The target is cytochrome c oxidase assembly factor 6, from Chloropicon.

Target sequence: MTVEEVKQFARRKGRRACHDARDAFYKCLEDSGVPDWRRGDAVPRSCAKSRKAYESECPASWVVHFDQTYAHNKAVAQFLQEKVQQGGRRTS

Starting minibinder sequence: NEFLIILKKLKKKLSPELLEEIINDMIKTAESQSFKEMEEFFEKYEKQLSEEVDELVIELFLIVLKEVMKRKANN

Predicted structure:
């Protein structure tokens, strides 16, 4: 990350625009049946426009960060769902 | 210096207790180099402060962040 990227993101309007574009892209992935998408995978053609908007509204390092967080949160959610279905027995 | 000028402006607009909280959060956030912590910092004070005061806090944060990045680049 750079100070210029942080400056862009620190401002309310820039942050709002970035978050909205990010969320629209991830919703497009969900609606297209590709919720396990990871950074580096091919972007679905139906989501190309929302991906471009997302990359335009957000600083580049924040795009990398959000994509990694998306994949991580999906992995955690899948793990927890599997444990609930298996009885969810954890000790510690 | 620019840091002290902004700090004096904030002292006129904020209680000493809130200003101390903001400075401590700011230093911790800048040192973390964490996208999540920076986002939480910006969201917290956007909600808590007037636009004018929030802009001063952001400017002060950028000065602190620049200094932290310089020190880490030297290591």
């Amino acid at each position: 990350m750079t100070v210029e990227e942080v400056k862009q993101f620190a401002r309310r309007k820039g942050r709002r625009a970035c978050h909205d574009a990010r969320d629209a892209f991830y919703k497009c992935l969900e609606d297209s049946g590709v919720p396990d998408w990871r950074r580096g995978d091919a972007v679905p053609r139906s989501c190309a426009k929302s991906r471009k908007a997302y990359e335009s509204e957000c600083p580049a390092s924040w795009v990398v960060h959000f994509d990694q967080t998306y994949a991580h949160n999906k992995a955690v959610a899948q793990f927890l769902q599997e444990k609930v279905q298996q009885g969810g027995r954890r000790t510690s | 210096n620019e840091f002290l000028i902004i700090l004096k402006k904030l002292k006129k607009k904020l209680s000493p207790e809130l200003l101390e909280e903001i400075i401590n959060d700011m230093i911790k956030t800048a040192e973390s180099q964490s996208f999540k912590e920076m986002e939480e910092f910006f969201e917290k004070y956007e909600k808590q402060l007037s636009e004018e005061v929030d802009e001063l806090v952001i400017e002060l944060f950028l000065i602190v962040l620049k200094e932290v990045m310089k020190r880490k680049a030297n290591n």

All structures and binding changes here are computed predictions, not measurements.

## Step 1: Phe35 and Glu43

Do histidine in place of the binder's Phe35 and serine in place of its Glu43 cost any predicted binding? No, the design gains, and it becomes the reference for comparison. His35 keeps phenylalanine's contacts with the target's Met1, Ser61, Trp62 and His65, and adds a hydrogen bond to Ser61. Ser43 gives up a salt bridge to target Arg15. Nearby, target Arg12 loses its salt bridge with binder Glu46 but gains contacts with binder Leu49 and Glu51. Neither mutation can be credited alone.

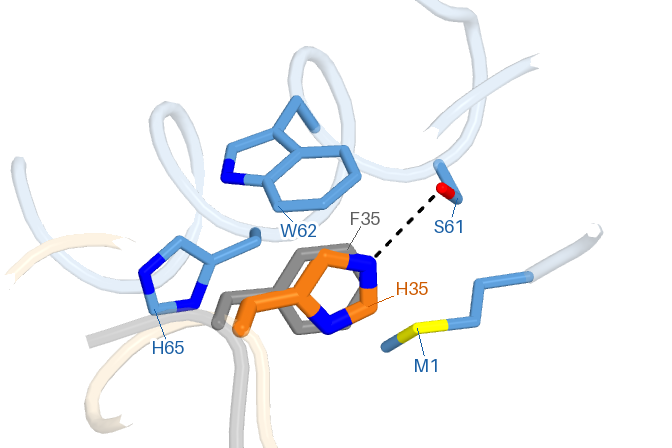
Histidine (orange, new) in place of Phe35 (gray, old), with target Met1, Ser61, Trp62 and His65 (blue). The close-ups each come from a single predicted structure, whose polar contacts are dashed; the text follows the consensus of the predictions, so the two can differ.

## Step 2: Ser50 and Glu51

What is the predicted effect on binding of glutamate in place of Ser50 and aspartate in place of Glu51? Neutral, so the reference stays. Asp51 forms a salt bridge with target Arg12, but binder Leu49 loses its backbone hydrogen bond to that arginine, and the two changes may cancel. Glu50 finds no lasting partner.

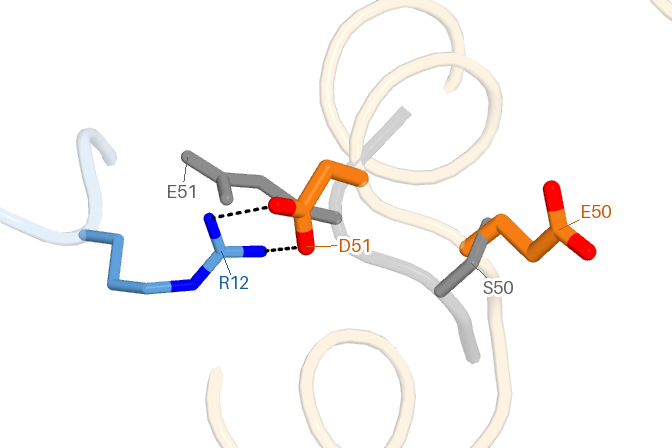
Glutamate in place of Ser50 and aspartate in place of Glu51, with target Arg12.

## Step 3: Glu46 and Leu65

Is a variant with tyrosine in place of both Glu46 and Leu65 worth pursuing? No, it is predicted to bind far worse, and the model cannot place it reliably. Glu46 formed salt bridges with target Arg15 and Arg16, while Leu65 rested against target Val6. Lost charge, added bulk or both could be responsible.

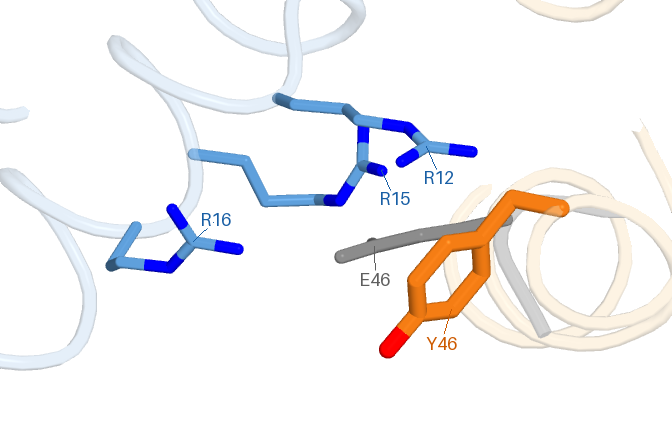
Tyrosine in place of Glu46, overlaid on the reference pose, with target Arg12, Arg15 and Arg16.

## Step 4: Glu39

True or false: aspartate in place of Glu39 would outperform the reference in predicted binding. True, and this variant becomes the reference. The shorter acid keeps the contact with target Phe9 and the hydrogen bond to target His19, but no longer touches target Trp62 or Phe66. Binder Phe42 gains a backbone hydrogen bond to target Arg15. Drawing the charge away from those aromatic rings may let the helix sit better.

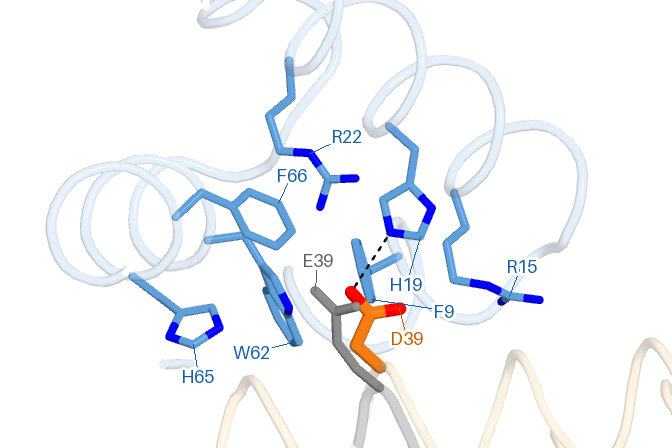
Aspartate in place of Glu39, with target residues including Phe9, His19, Trp62 and Phe66.

## Step 5: Ser34 and Leu62

In the model, do leucine in place of Ser34 and aspartate in place of Leu62 tighten or loosen the complex? They loosen it greatly, leaving no trustworthy arrangement. Ser34 only grazed target Met1, whereas Leu62 lay against target Val6 and Lys7. Putting a charge into that largely nonpolar contact is the likelier cause, though it is not tested alone.

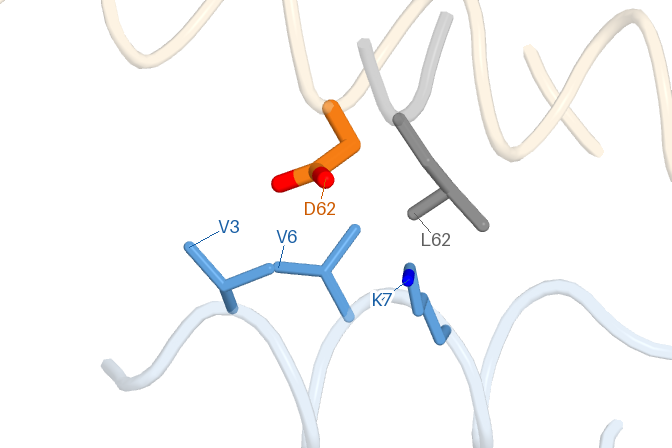
Aspartate in place of Leu62, with target Val3, Val6 and Lys7.

## Step 6: Gln33 and Glu46

With leucine in place of Gln33 and aspartate in place of Glu46, how well is the binder expected to bind? Probably better than before, and both mutations enter the reference. Asp46 keeps the salt bridge to target Arg15 and adds a salt bridge and a backbone hydrogen bond to target Arg12. Binder Ser43 now hydrogen-bonds to Arg15, although binder Phe42 loses touch with target Phe9 and binder Glu51 slips away from Arg12. Leu33, like glutamine, only brushes target Met1. The contacts point to the shorter acid, but the pair cannot be separated.

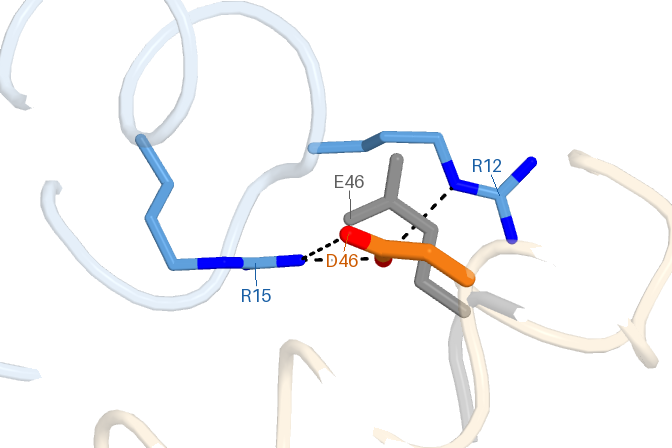
Aspartate in place of Glu46, with target Arg12 and Arg15.

## Step 7: Phe42

Does isoleucine in place of Phe42 cost any predicted binding? Yes, a great deal, and the binder's placement becomes uncertain. The phenylalanine spanned target Val6, Ala10 and Arg15. Isoleucine is also hydrophobic, but it is smaller and branches near the backbone, so it probably cannot fill the same space.

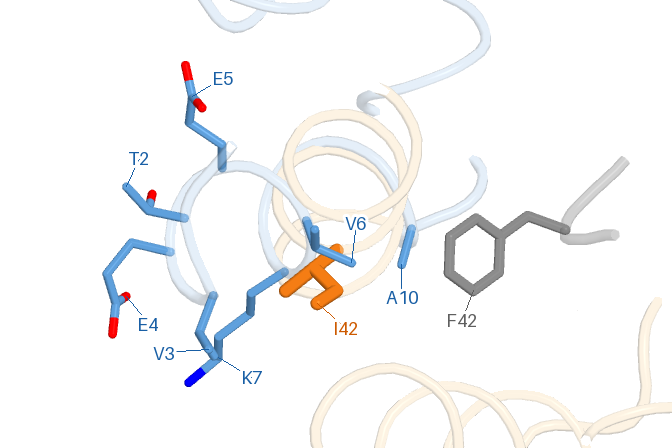
Isoleucine in place of Phe42, overlaid on the reference pose, with target residues including Val6, Lys7 and Ala10.

## Step 8: Phe42 and Asp54

What is the predicted effect on binding of isoleucine in place of Phe42 together with glutamate in place of Asp54? Strongly negative. Ile42 touches target Ala10 and Arg15 but misses Val6. Glu54 keeps the salt bridge to target Arg12 and adds one to Arg15, while binder Ser43, Glu55 and Met69 lose contacts. The extra charge pairing apparently cannot make up for the missing ring.

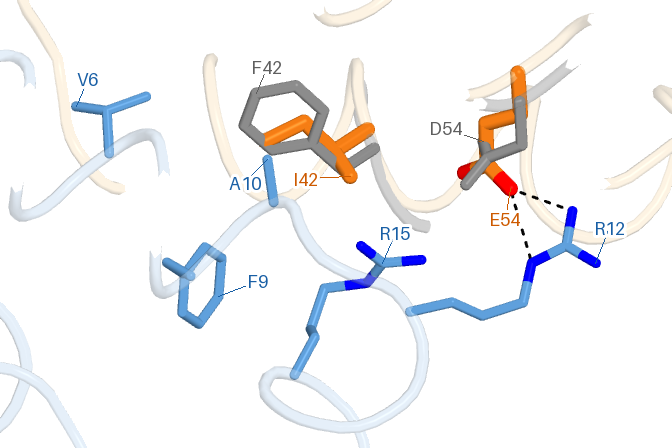
Isoleucine in place of Phe42 and glutamate in place of Asp54, with target Val6, Phe9, Ala10, Arg12 and Arg15.

## Step 9: His35

Is proline in place of His35 worth pursuing? No, it is predicted to bind worse. Proline touches the same target residues but cannot hydrogen-bond to target Ser61, and binder Ser43 loses its bond to target Arg15. Its rigid backbone may shift the start of this helix, so the missing Ser61 bond need not be the cause.

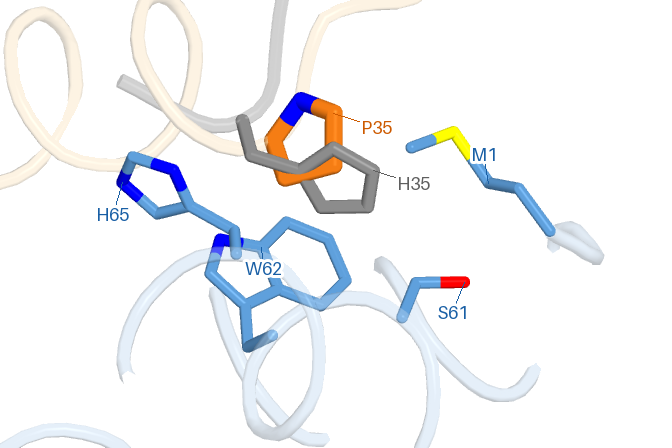
Proline in place of His35, with target Met1, Ser61, Trp62 and His65.

## Step 10: Glu51 and Ile58

True or false: leucine in place of Glu51 with aspartate in place of Ile58 would beat the reference in predicted binding. False, it would fall far short, with no dependable docking. Glu51 hardly reached target Arg12, but Ile58 covered target Ala10 and Arg11. Losing that hydrophobic cover is the more plausible cause.

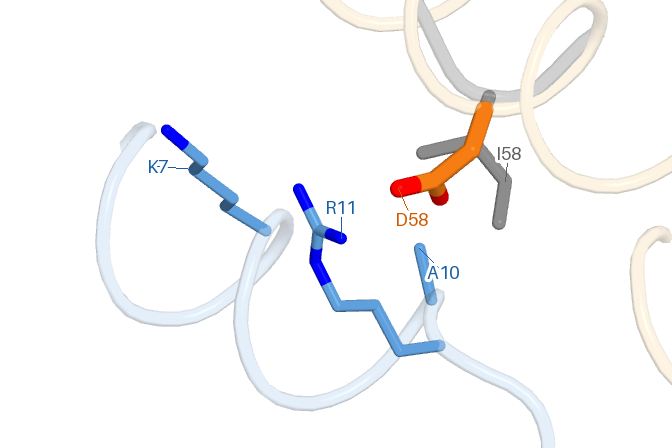
Aspartate in place of Ile58, overlaid on the reference pose, with target Lys7, Ala10 and Arg11.

## Step 11: His35

Does tyrosine in place of His35 tighten or loosen the modelled complex? It loosens it greatly. Tyrosine keeps histidine's neighbors and the hydrogen bond to target Ser61, and adds one to the backbone of target Met1. The backbone bond to target Trp62 goes, as does binder Met69's contact with target Val3. The longer side chain may fit poorly, but these contacts do not explain so large a drop.

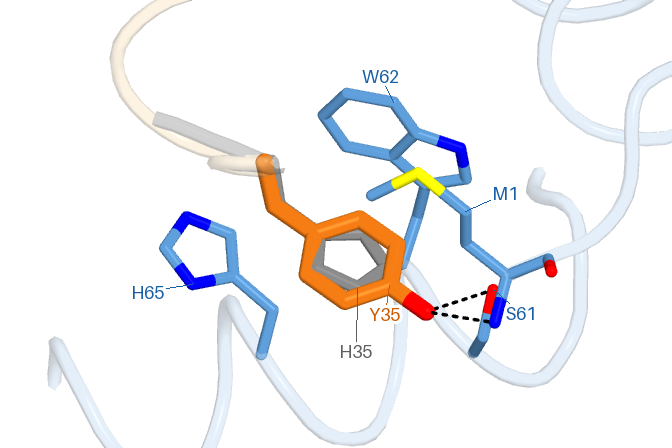
Tyrosine in place of His35, with target Met1, Ser61, Trp62 and His65.

## Step 12: Tyr45 and Leu62

With glycine in place of Tyr45 and isoleucine in place of Leu62, how well is the binder expected to bind? Probably far less well, and the model settles on no convincing complex. Tyr45 had little contact with target Arg12, but glycine could weaken the binder's helix. Isoleucine might also fit target Val6 and Lys7 less well than leucine does.

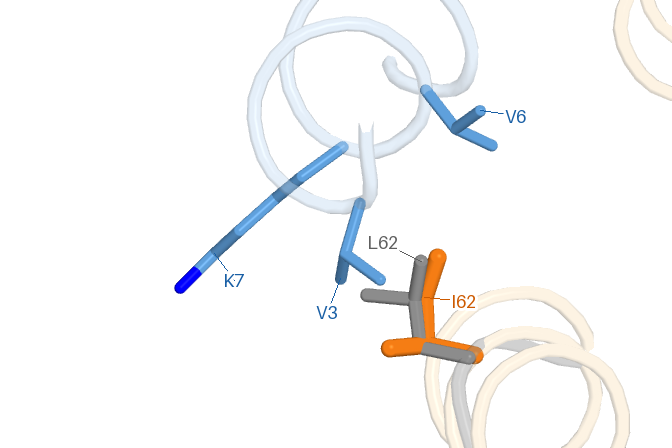
Isoleucine in place of Leu62, overlaid on the reference pose, with target Val3, Val6 and Lys7.

## Step 13: Leu4 and His35

Do glutamate in place of Leu4 and leucine in place of His35 cost any predicted binding? No, it holds about level, and the reference stays. Position 4 makes no lasting target contact either way. Leu35 loses the hydrogen bond to target Ser61 but keeps histidine's other contacts, and binder Leu33 settles against target Met1.

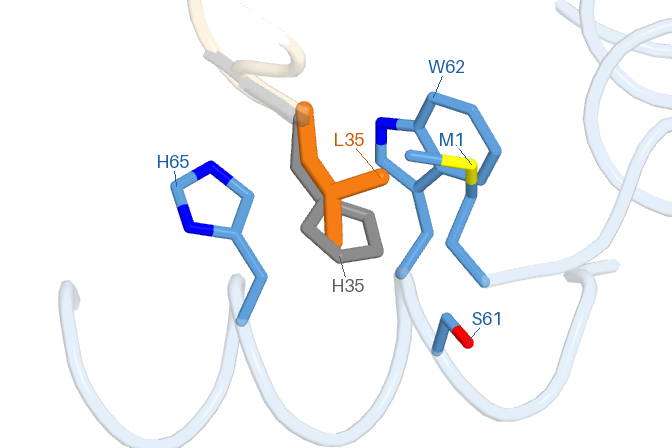
Leucine in place of His35, with target Met1, Ser61, Trp62 and His65.

## Step 14: Met38 and Phe42

What is the predicted effect on binding of isoleucine in place of Met38 and methionine in place of Phe42? Sharply negative, with the binder's position left in doubt. Met38 nestled among target Met1, Val6 and Trp62, and Phe42 also met Val6. Both replacements are hydrophobic, which suggests that shape matters here, though either could be at fault.

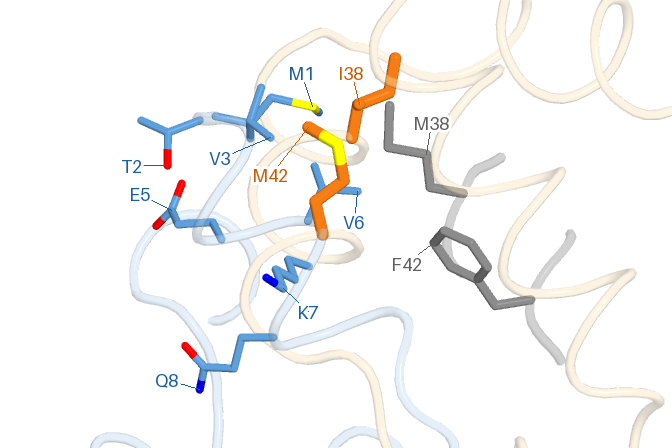
Isoleucine in place of Met38 and methionine in place of Phe42, overlaid on the reference pose, with target residues including Met1, Val3 and Val6.

## Step 15: Asp39

Is threonine in place of Asp39 worth pursuing? No, predicted binding is weaker. Threonine still touches target Phe9, but hydrogen-bonds to target Trp62 instead of His19. Binder Ser43 loses its bond to target Arg15, and binder Asp46 lies less snugly against target Arg12. Together with step 4, this suggests a preference for a short acid that reaches His19.

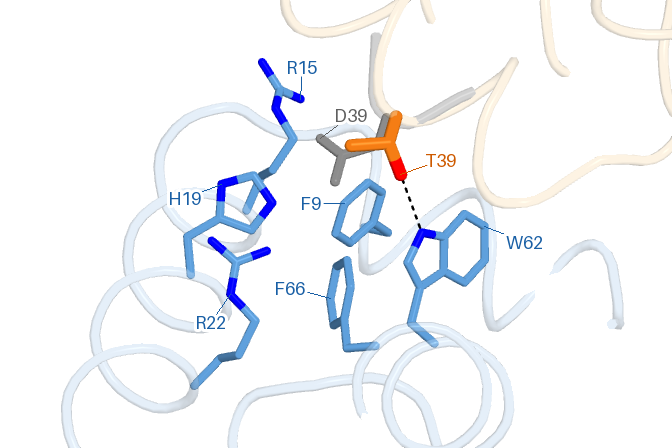
Threonine in place of Asp39, with target residues including Phe9, Arg15, His19 and Trp62.

## Step 16: His35

True or false: leucine in place of His35, on its own, would outperform the reference in predicted binding. False, the two would roughly tie, so histidine stays. Leucine again fills the site without a hydrogen bond to target Ser61, while binder Leu33 and Phe42 gain contacts with target Met1 and Phe9, respectively. That bond seems dispensable when the side chain fits.

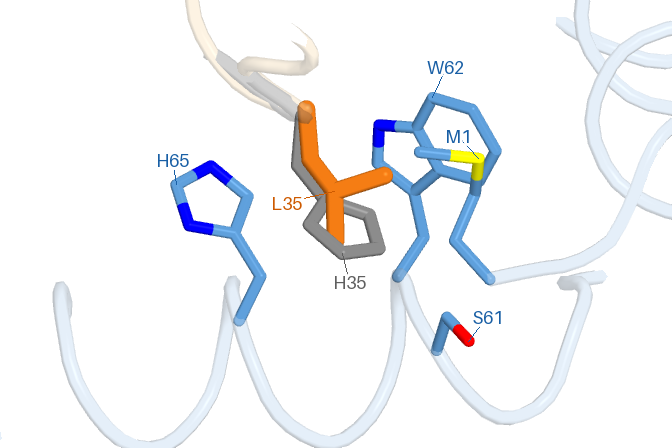
Leucine in place of His35, with target Met1, Ser61, Trp62 and His65.

## Step 17: Met69

Does phenylalanine in place of Met69 tighten or loosen the modelled complex? Neither, to any clear degree, so methionine stays. Both side chains rest against target Val3, and the ring finds no new partner.

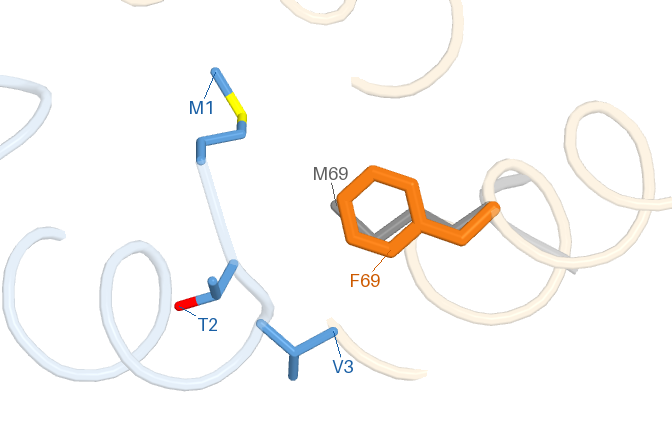
Phenylalanine in place of Met69, with target Met1, Thr2 and Val3.

## What the target wants

The best design comes from step 6 and carries Leu33, His35, Asp39, Ser43 and Asp46. It is predicted to bind far better than the starting design, with a confidently modelled interface.

Final sequence: NEFLIILKKLKKKLSPELLEEIINDMIKTAESLSHKEMDEFFSKYDKQLSEEVDELVIELFLIVLKEVMKRKANN

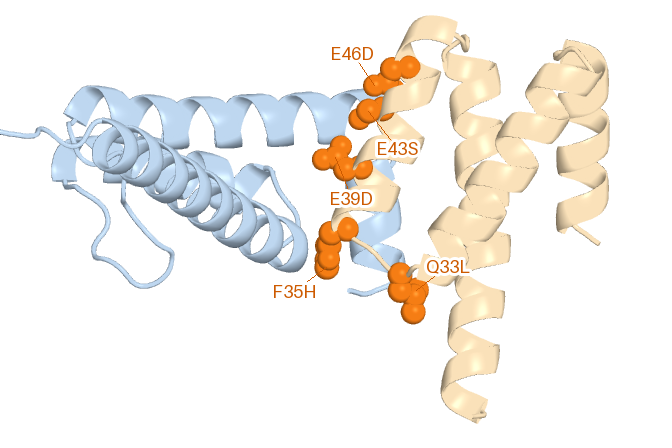
The final complex, with the target in pale blue, the binder in pale orange and side chains that differ from the start as orange spheres.

The predictions favor a closely fitted hydrophobic surface over the target's Val3, Val6 and Ala10, supplied by binder Met38, Phe42, Ile58, Phe61, Leu62, Leu65 and Met69. The evidence is clearest for keeping phenylalanine at 42. Positions 38, 58, 62 and 65 change only in paired mutations, all strongly unfavorable, while 69 accepts methionine or phenylalanine.

Around this surface, the predictions favor short polar side chains: binder Asp39 facing target His19, and binder Ser43 and Asp46 facing target Arg15. Binder Asp46 and Asp54 also pair with target Arg12, and binder Glu55 with target Arg11. At binder position 35, histidine and leucine suit the site by target Trp62 about equally.

They argue against proline or tyrosine at 35, threonine at 39 and isoleucine at 42, and more tentatively against acids at 58 or 62 and against counting on extra salt bridges to offset poor hydrophobic fit.